A glutamate on an exposed helix marked this site on nitrogen regulatory protein P-II from the Terrabacteria group. Beside it lay a patch of alanines, a short loop and a second helix bearing more acidic side chains. The binder was a 116-residue nanobody.

Target sequence: MKEVMCIIRLNKVNKTKEALAEAGFPSITCRKVLGRGKKSIDKAYAEAYVEAGEIPPSSYGENLSERGRLIPKRFITLVVKDDEVKTVVDAVISVNSTGTPGDGKIFILPVDEVYRVRDGQSGESAI

Starting nanobody: EVKLVESGGGLVQPGGSLRLSCAASGSFFILNTMGWYRQTPGKQRDLVADIDLYGDTNYGDSVKGRFTISRDNTKNTVYLQMNSLKPEDTAVYYCYGSFGRRKDYWGQGTQVTVSS

This is the structural model for those sequences.
């Protein structure tokens, strides 16, 4: 089993959730994080604000004072079988890739055991 | 709703060439794998060629060296260049696509006929 951890742009979150559901992976976790892009500080700050269409994250004041040292990102994670990792990665890339810095990153982490809290089932059946 | 639309089929002489196109519409995402299957009456659909999101290709043995698959991800479109066509290549050619666990996107098919 593997955890697929995606750090992606704010404005891609809803489309990514939608695509993963269409791809057959509707059970995901999403949370807010901060990430540093390679764009120029002023340009990256302006683009993140405009692209998000949302209130900036709780560190907004810190980012403004330091002119976009950190760019708001979303953290999406799911656990899949080993043979499904590429399928999920391809779906995420197909929605999120623009060919520019700040498209995000995908990390693949080993998962030793999974337990379902409801009934104590373990392994791939618990996912 | 994703819709695959083929074009470019028709009648051609042996040794001739055709170029098939298939555009995916109604999708906000780029299909992972796109490609072509062909079917003659009374037989199952056979893989002709496919291409993944990154440009990696597979070809059926009978078309290697004669057919070239390519894709344009900005148009969500796949192309099949068919050279040195033989009468045995006569079939209905179906566009195929996949996205995640969904492996069931099919076009309506386009007839290719190779005859002297």
């Amino acid at each position: 089993m593997k955890e697929v951890m995606c750090i992606i742009r704010l404005n891609k979150v809803n489309k990514t959730k939608e695509a993963l559901a269409e791809a057959g992976f509707p059970s995901i976790t999403c949370r807010k994080v901060l990430g540093r892009g390679k764009k120029s500080i002023d340009k990256a700050y302006a683009e993140a604000y405009v692209e998000a269409g949302e209130i900036p994250p709780s560190s907004y004041g810190e980012n403004l004072s330091e002119r976009g040292r950190l760019i708001p990102k979303r953290f999406i994670t799911l656990v899949v079988k080993d043979d499904e990792v590429k399928t999920v990665v391809d779906a995420v890339i197909s929605v999120n890739s623009t060919g520019t810095p700040g498209d995000g990153k995908i990390f693949i982490l080993p998962v030793d055991e999974v337990y379902r809290v409801r009934d104590g089932q373990s392994g791939e059946s618990a996912i | 709703e994703v819709k695959l639309v083929e074009s470019g089929g028709g009648l051609v002489q042996p040794g001739g060439s055709l170029r098939l196109s298939c555009a995916a519409s109604g999708s906000f995402f780029i299909l992972n794998t796109m490609g072509w299957y062909r079917q003659t009456p009374g037989k199952q659909r056979d893989l002709v060629a496919d291409i993944d999101l990154y440009g990696d290709t597979n070809y059926g043995d009978s078309v290697k060296g004669r057919f070239t698959i390519s894709r344009d991800n900005t148009k969500n479109t796949v192309y099949l260049q068919m050279n040195s066509l033989k009468p045995e290549d006569t079939a209905v050619y179906y566009c195929y696509g996949s996205f995640g666990r969904r492996k069931d996107y099919w076009g309506q098919g386009t007839q290719v006929t190779v005859s002297s």

Every structure and binding outcome described here was computed, not measured. Residues are numbered sequentially along each chain, with no antibody scheme. Each candidate carried two swaps in the binder and was compared with the reference, the best design up to that point.

The first candidate combined N32Y in CDR1 with R102N in CDR3. N32 had rested against target D90, while R102 formed a salt bridge with that helical glutamate, E22. With both swaps in place, predicted binding was stronger, and this became the reference. The pose shifted: Y32 packed against and hydrogen-bonded to target E22, and N102 bonded to its backbone. Binder F28 replaced F29 against E22, L31 reached target A91 and S94, and L53 left target I93 and S94. The new arrangement apparently outweighed the lost salt bridge.

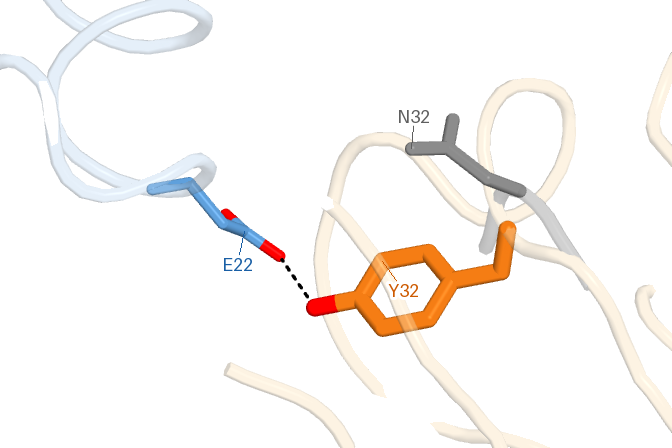
N32Y beside target E22, with the old side chain gray, the new one orange and the target blue. Dashes in these pictures mark polar contacts in a single prediction; the text goes by what most predictions agree on, which may be fewer bonds.

Next came F28E in CDR1 and L53K in CDR2. F28 had lain across target K15, E18, A19 and E22, and L53 against target D90. The bottom line was far poorer predicted binding, with no reliable pose. A carboxylate in place of a ring so near two target glutamates was a plausible cause.

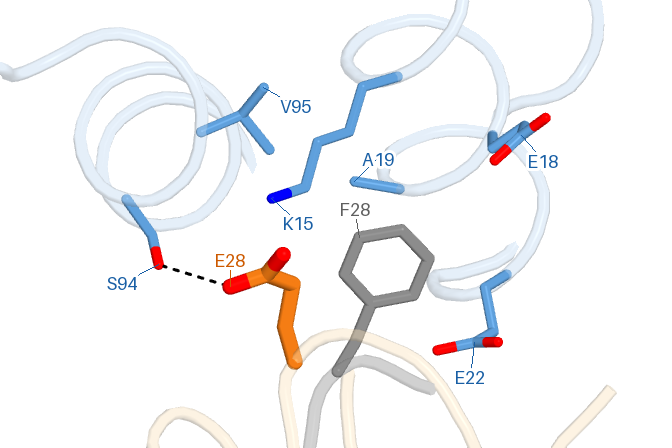
F28E with target K15, E18, A19 and E22.

Y54D and F99W changed a CDR2 tyrosine that hydrogen-bonded to target K86 and D90, and a CDR3 phenylalanine seated among target E22, A23, T87 and A91. The model indicated severely impaired binding and could not place the nanobody with confidence. Aspartate may have repelled D90, and tryptophan may have overfilled the space between the helices.

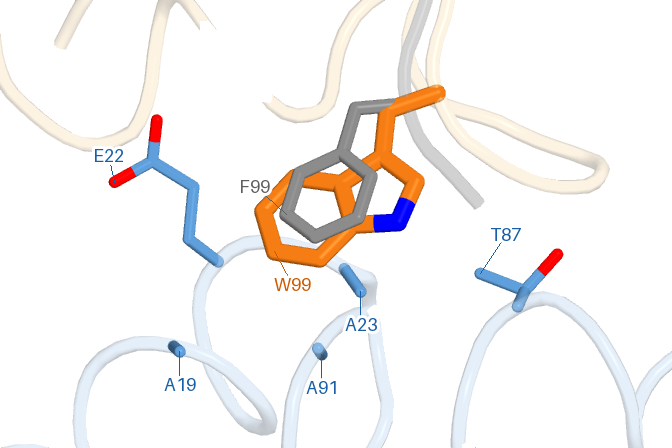
F99W among target A19, E22, A23, T87 and A91.

F99Q altered the same ring, while G100S changed a neighbour that only grazed target A23 and T87. This variant was predicted to bind far worse, and no dependable complex emerged. Polar side chains probably suited the alanine patch poorly, and the loop may have needed glycine's flexibility.

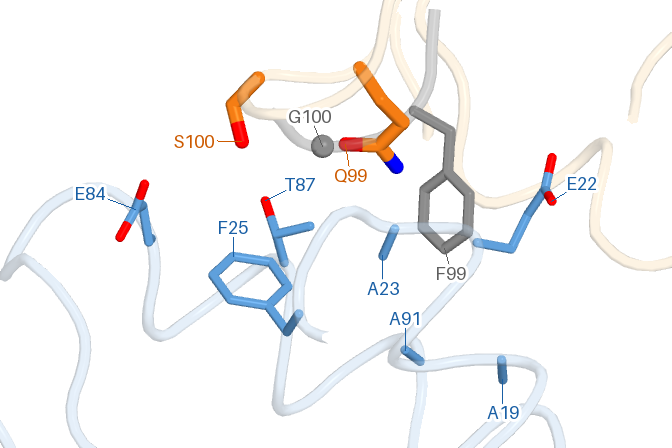
F99Q and G100S near target A23, T87 and A91.

Y32H replaced the tyrosine bonded to target E22, and G100I enlarged the glycine beside target A23 and T87. Engineered into the reference, the pair greatly loosened modelled binding and left the pose uncertain. Histidine may have fallen short of the glutamate, and branched isoleucine may have found no room.

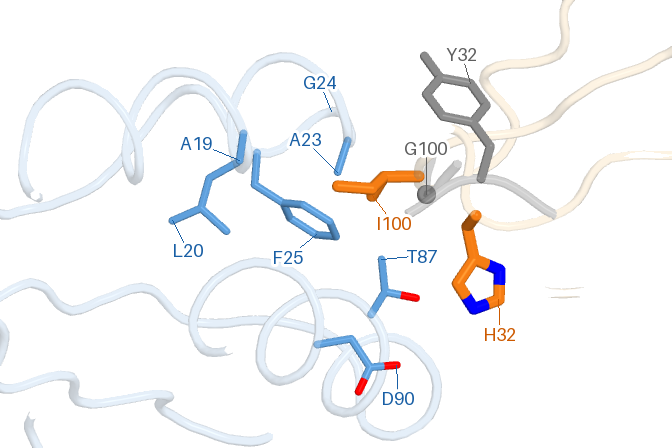
G100I and Y32H with target A23, F25, T87 and D90.

I30V trimmed a CDR1 residue that brushed target S94. Its partner, R101G, removed a CDR3 arginine that formed a salt bridge with target E84, lay against G24 and F25, and hydrogen-bonded to the backbone at A23 and G24. With these swaps in place, computed binding was much weaker, without a trustworthy pose. Losing the arginine's charge and packing seemed the likelier cause.

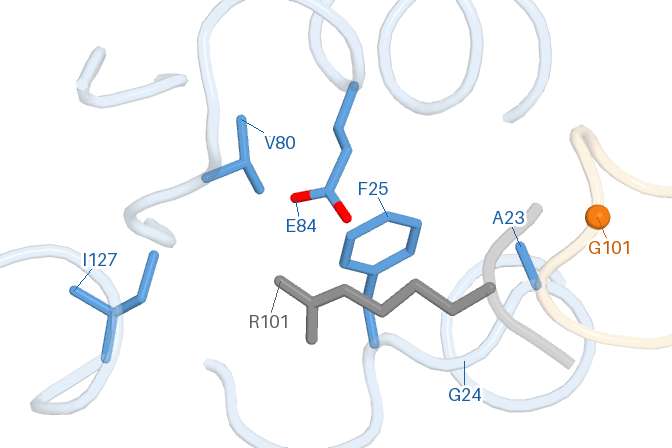
R101G beside target A23, G24, F25 and E84.

Y54Q and N102R exchanged the tyrosine bonded to target K86 and D90, and the asparagine bonded to the backbone of target E22. The net result was poorer predicted binding. Q54 only skimmed the tyrosine's partners, and binder Y32 lost its packing against E22. R102 leaned on target E22 and A23 without recovering its original salt bridge, so hydrogen bonds appeared to have been given up for little return.

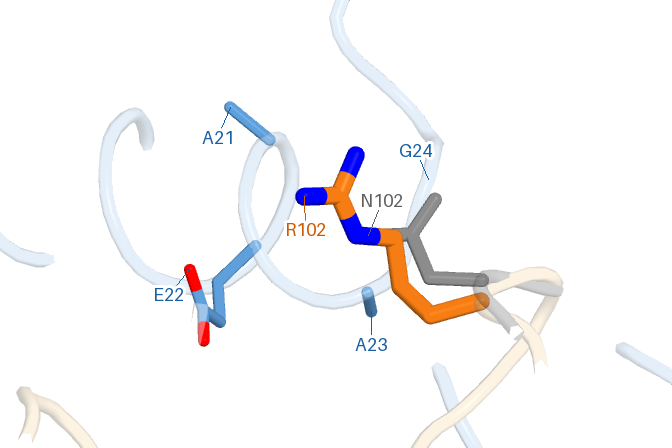
N102R beside target A21, E22, A23 and G24.

N102R was then paired with F28N, altering both the residue bonded to the backbone of target E22 and the ring spanning target K15, E18, A19 and E22. Model output showed greatly impaired binding and no settled pose. Because this fall exceeded the previous one, suspicion fell on N28, probably too small and polar to cover the helix.

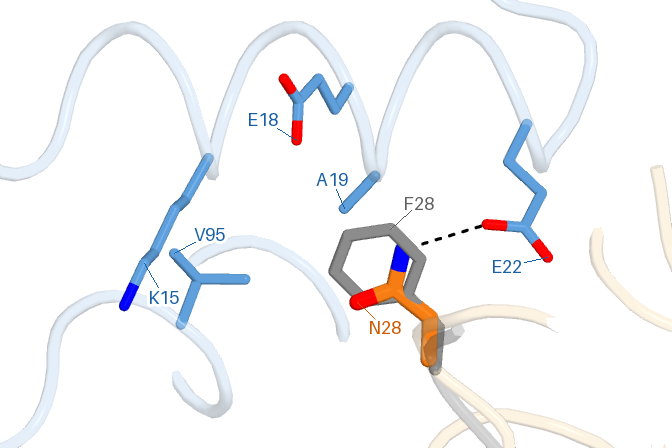
F28N with target K15, E18, A19 and E22.

S27Y enlarged a CDR1 serine in faint contact with target E22, while Y54R replaced the tyrosine bonded to target K86 and D90. The variant was expected to bind about as well, and the reference was kept. Y27 rested on target K15, and R54 formed a salt bridge with D90 but came close to positively charged K86. Binder L31 also lost target S94, so gains and costs may have cancelled.

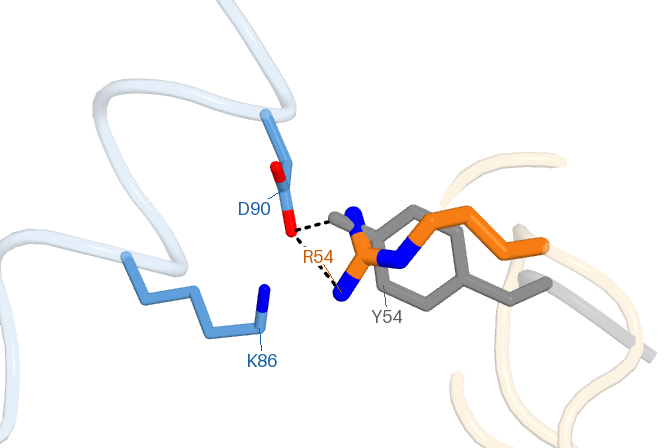
Y54R beside target K86 and D90.

L53H and F99I changed the leucine against target D90 and the ring among target E22, A23, T87 and A91. Built into the reference, they loosened predicted binding. H53 added a hydrogen bond to D90, but I99 kept only E22 and A23. Isoleucine seemed too short to bridge the two helices.

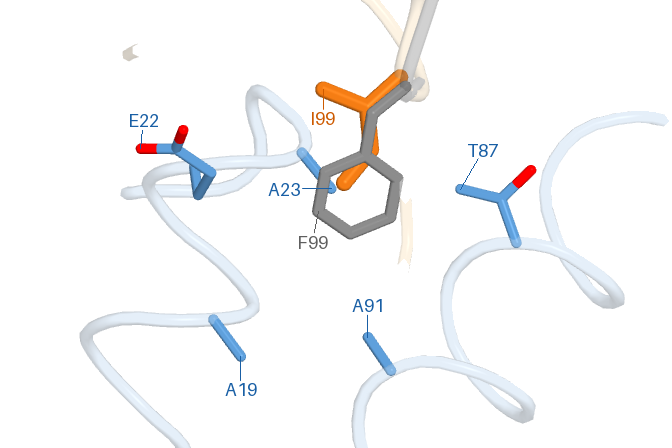
F99I among target A19, E22, A23, T87 and A91.

L53K and Y54W altered adjacent CDR2 residues, the first lying on target D90 and the second bonded to target K86 and D90. With both in place, modelled binding was weaker. K53 gained a salt bridge to D90, whereas W54 hardly met either target residue. The new ion pair apparently did not repay the loss of tyrosine's hydrogen bonds.

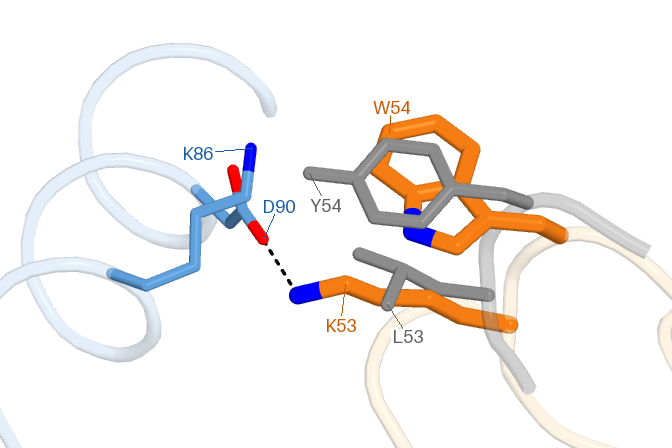
Y54W and L53K beside target K86 and D90.

F99Y added a hydroxyl to the ring between the target helices, and N102I removed the amide at the position bonded to the backbone of target E22. The computed verdict was poorer binding. Y99 bonded to the backbone of target A19 but lost T87 and A91, while I102 lay against target A23 and G24 without the hydrogen bond. Either loss could have accounted for the result.

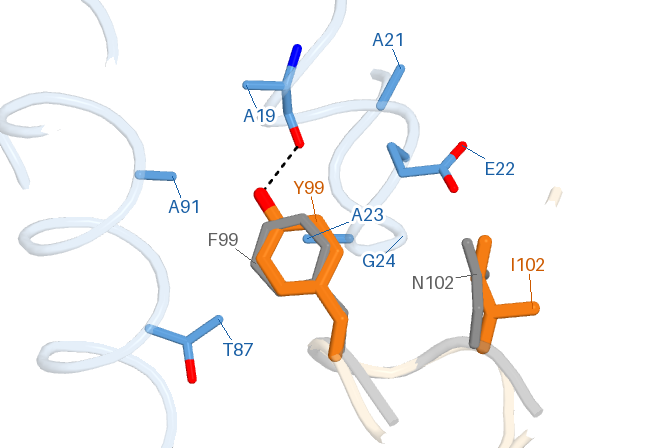
F99Y and N102I with target A19, E22, A23 and G24.

I30S replaced the isoleucine that brushed target S94, and Y105N a CDR3 tyrosine that had no lasting target contact in the reference. The model reported improved binding, and this candidate became the reference. Neither new residue touched the target steadily, although binder F99 gained target A19 and L31 lost target S94. The contacts did not readily explain the gain, which may have come indirectly from the loops resettling.

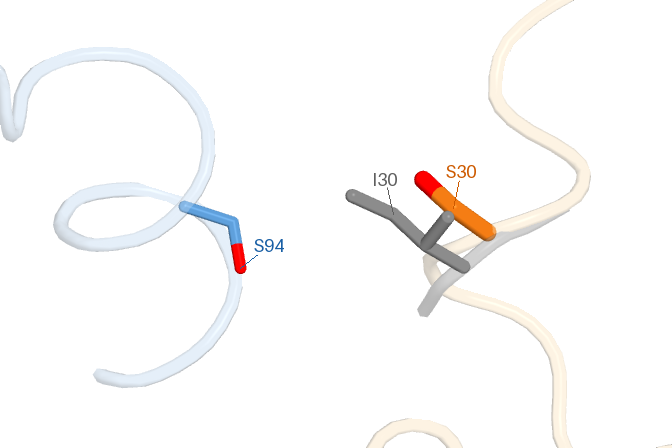
I30S near target S94.

S30I and N102R restored two starting residues, replacing a serine without a steady partner and an asparagine that bonded to the backbone of target E22 and lay on A23. The variant was predicted to bind worse. I30 grazed target S94, binder L31 regained it, and R102 kept the backbone bond while packing against E22. These contacts offered no clear reason for the decline.

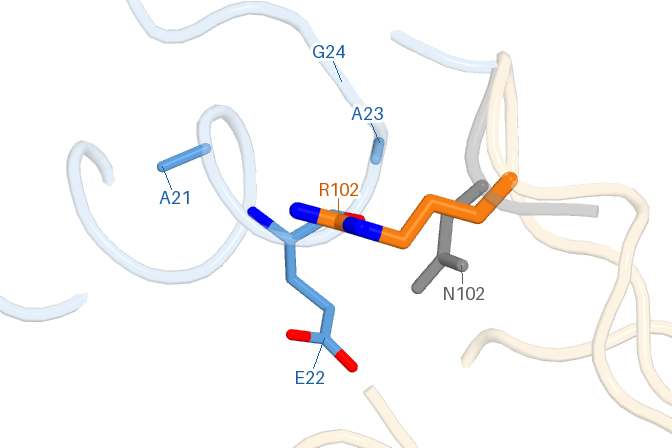
N102R with target A21, E22, A23 and G24.

L31K changed the CDR1 leucine on target A91, and R101Y the arginine that held target E84 and the segment from A23 to F25. Introduced into the reference, the swaps sharply loosened computed binding, leaving no credible pose. Tyrosine could not supply the salt bridge, and lysine probably brought charge to a nonpolar contact.

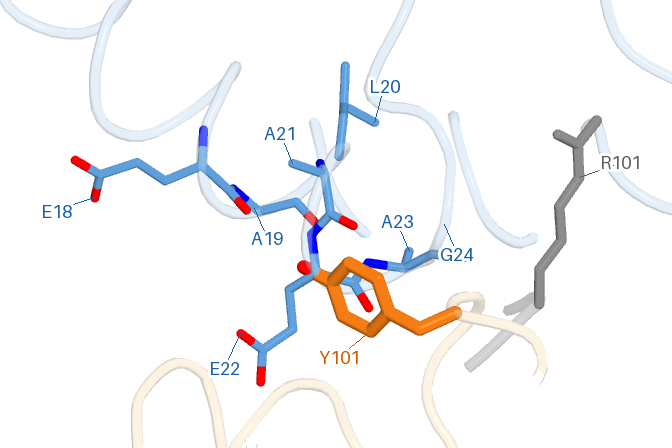
R101Y near target E22, A23 and G24.

Y32H and Y54E replaced the tyrosines that packed against and hydrogen-bonded to target E22 and D90, respectively. With these in place, predicted binding was far weaker and the pose unresolved. As in earlier candidates, histidine may have lacked reach, and an acid facing D90 was probably repelled.

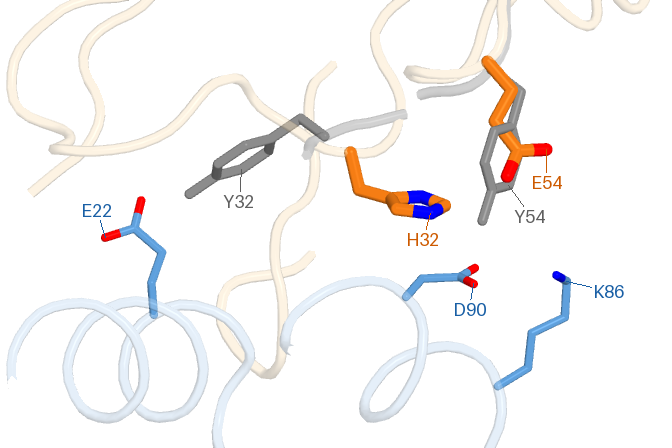
Y32H and Y54E with target E22, K86 and D90.

F28P and G100K exchanged the ring covering target K15, E18, A19 and E22, and the glycine skimming target A23 and T87. The upshot was much poorer modelled binding, with no convincing placement. Proline may have distorted CDR1 as well as shrinking its contact surface, and lysine may have crowded CDR3.

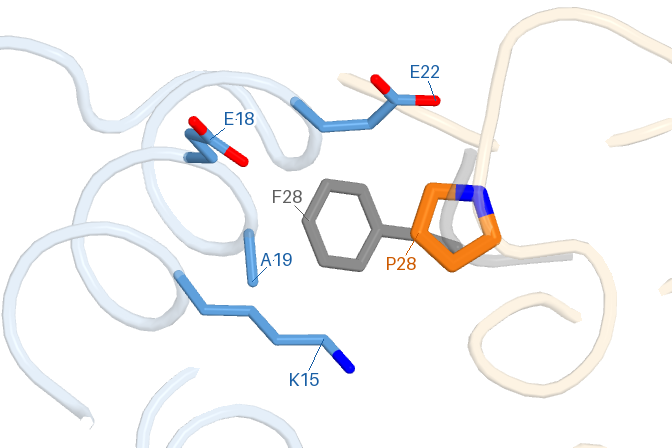
F28P with target K15, E18, A19 and E22.

The best design overall was the thirteenth candidate, carrying I30S, N32Y, R102N and Y105N. It was predicted to bind far better than the starting nanobody, although its interface was modelled with only moderate confidence.

Final nanobody: EVKLVESGGGLVQPGGSLRLSCAASGSFFSLYTMGWYRQTPGKQRDLVADIDLYGDTNYGDSVKGRFTISRDNTKNTVYLQMNSLKPEDTAVYYCYGSFGRNKDNWGQGTQVTVSS

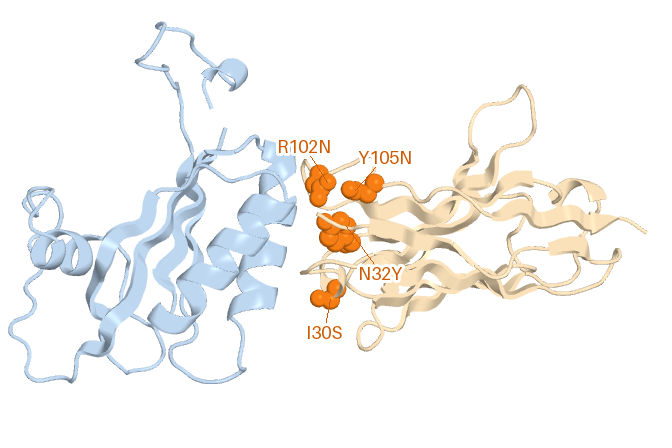
The whole final complex, with the target pale blue, the binder pale orange and the side chains changed from the start as orange spheres.

The predictions favored a binder that covered the target's alanines with nonpolar side chains and met the surrounding acids with hydrogen-bond donors. Binder F28 lay along one helix, L31 touched target A91 on the other, and F99 spanned both, with a glycine beside it at position 100. Around them, Y32 bonded to target E22, while Y54 bonded to target D90 with L53 packed alongside. R101 joined the target loop backbone and paired with target E84, and N102 bonded to the backbone of target E22, as did the binder's framework residue E1. Small polar residues were favored together at peripheral positions 30 and 105.

Since swaps always came in pairs, each preference remained an inference. The predictions disfavored candidates that put acids at binder position 28 or 54, replaced either phenylalanine, enlarged G100, put histidine at 32, removed R101 or returned arginine to 102. An added hydrogen bond or salt bridge was not enough when it came with the loss of a well-fitted aromatic contact.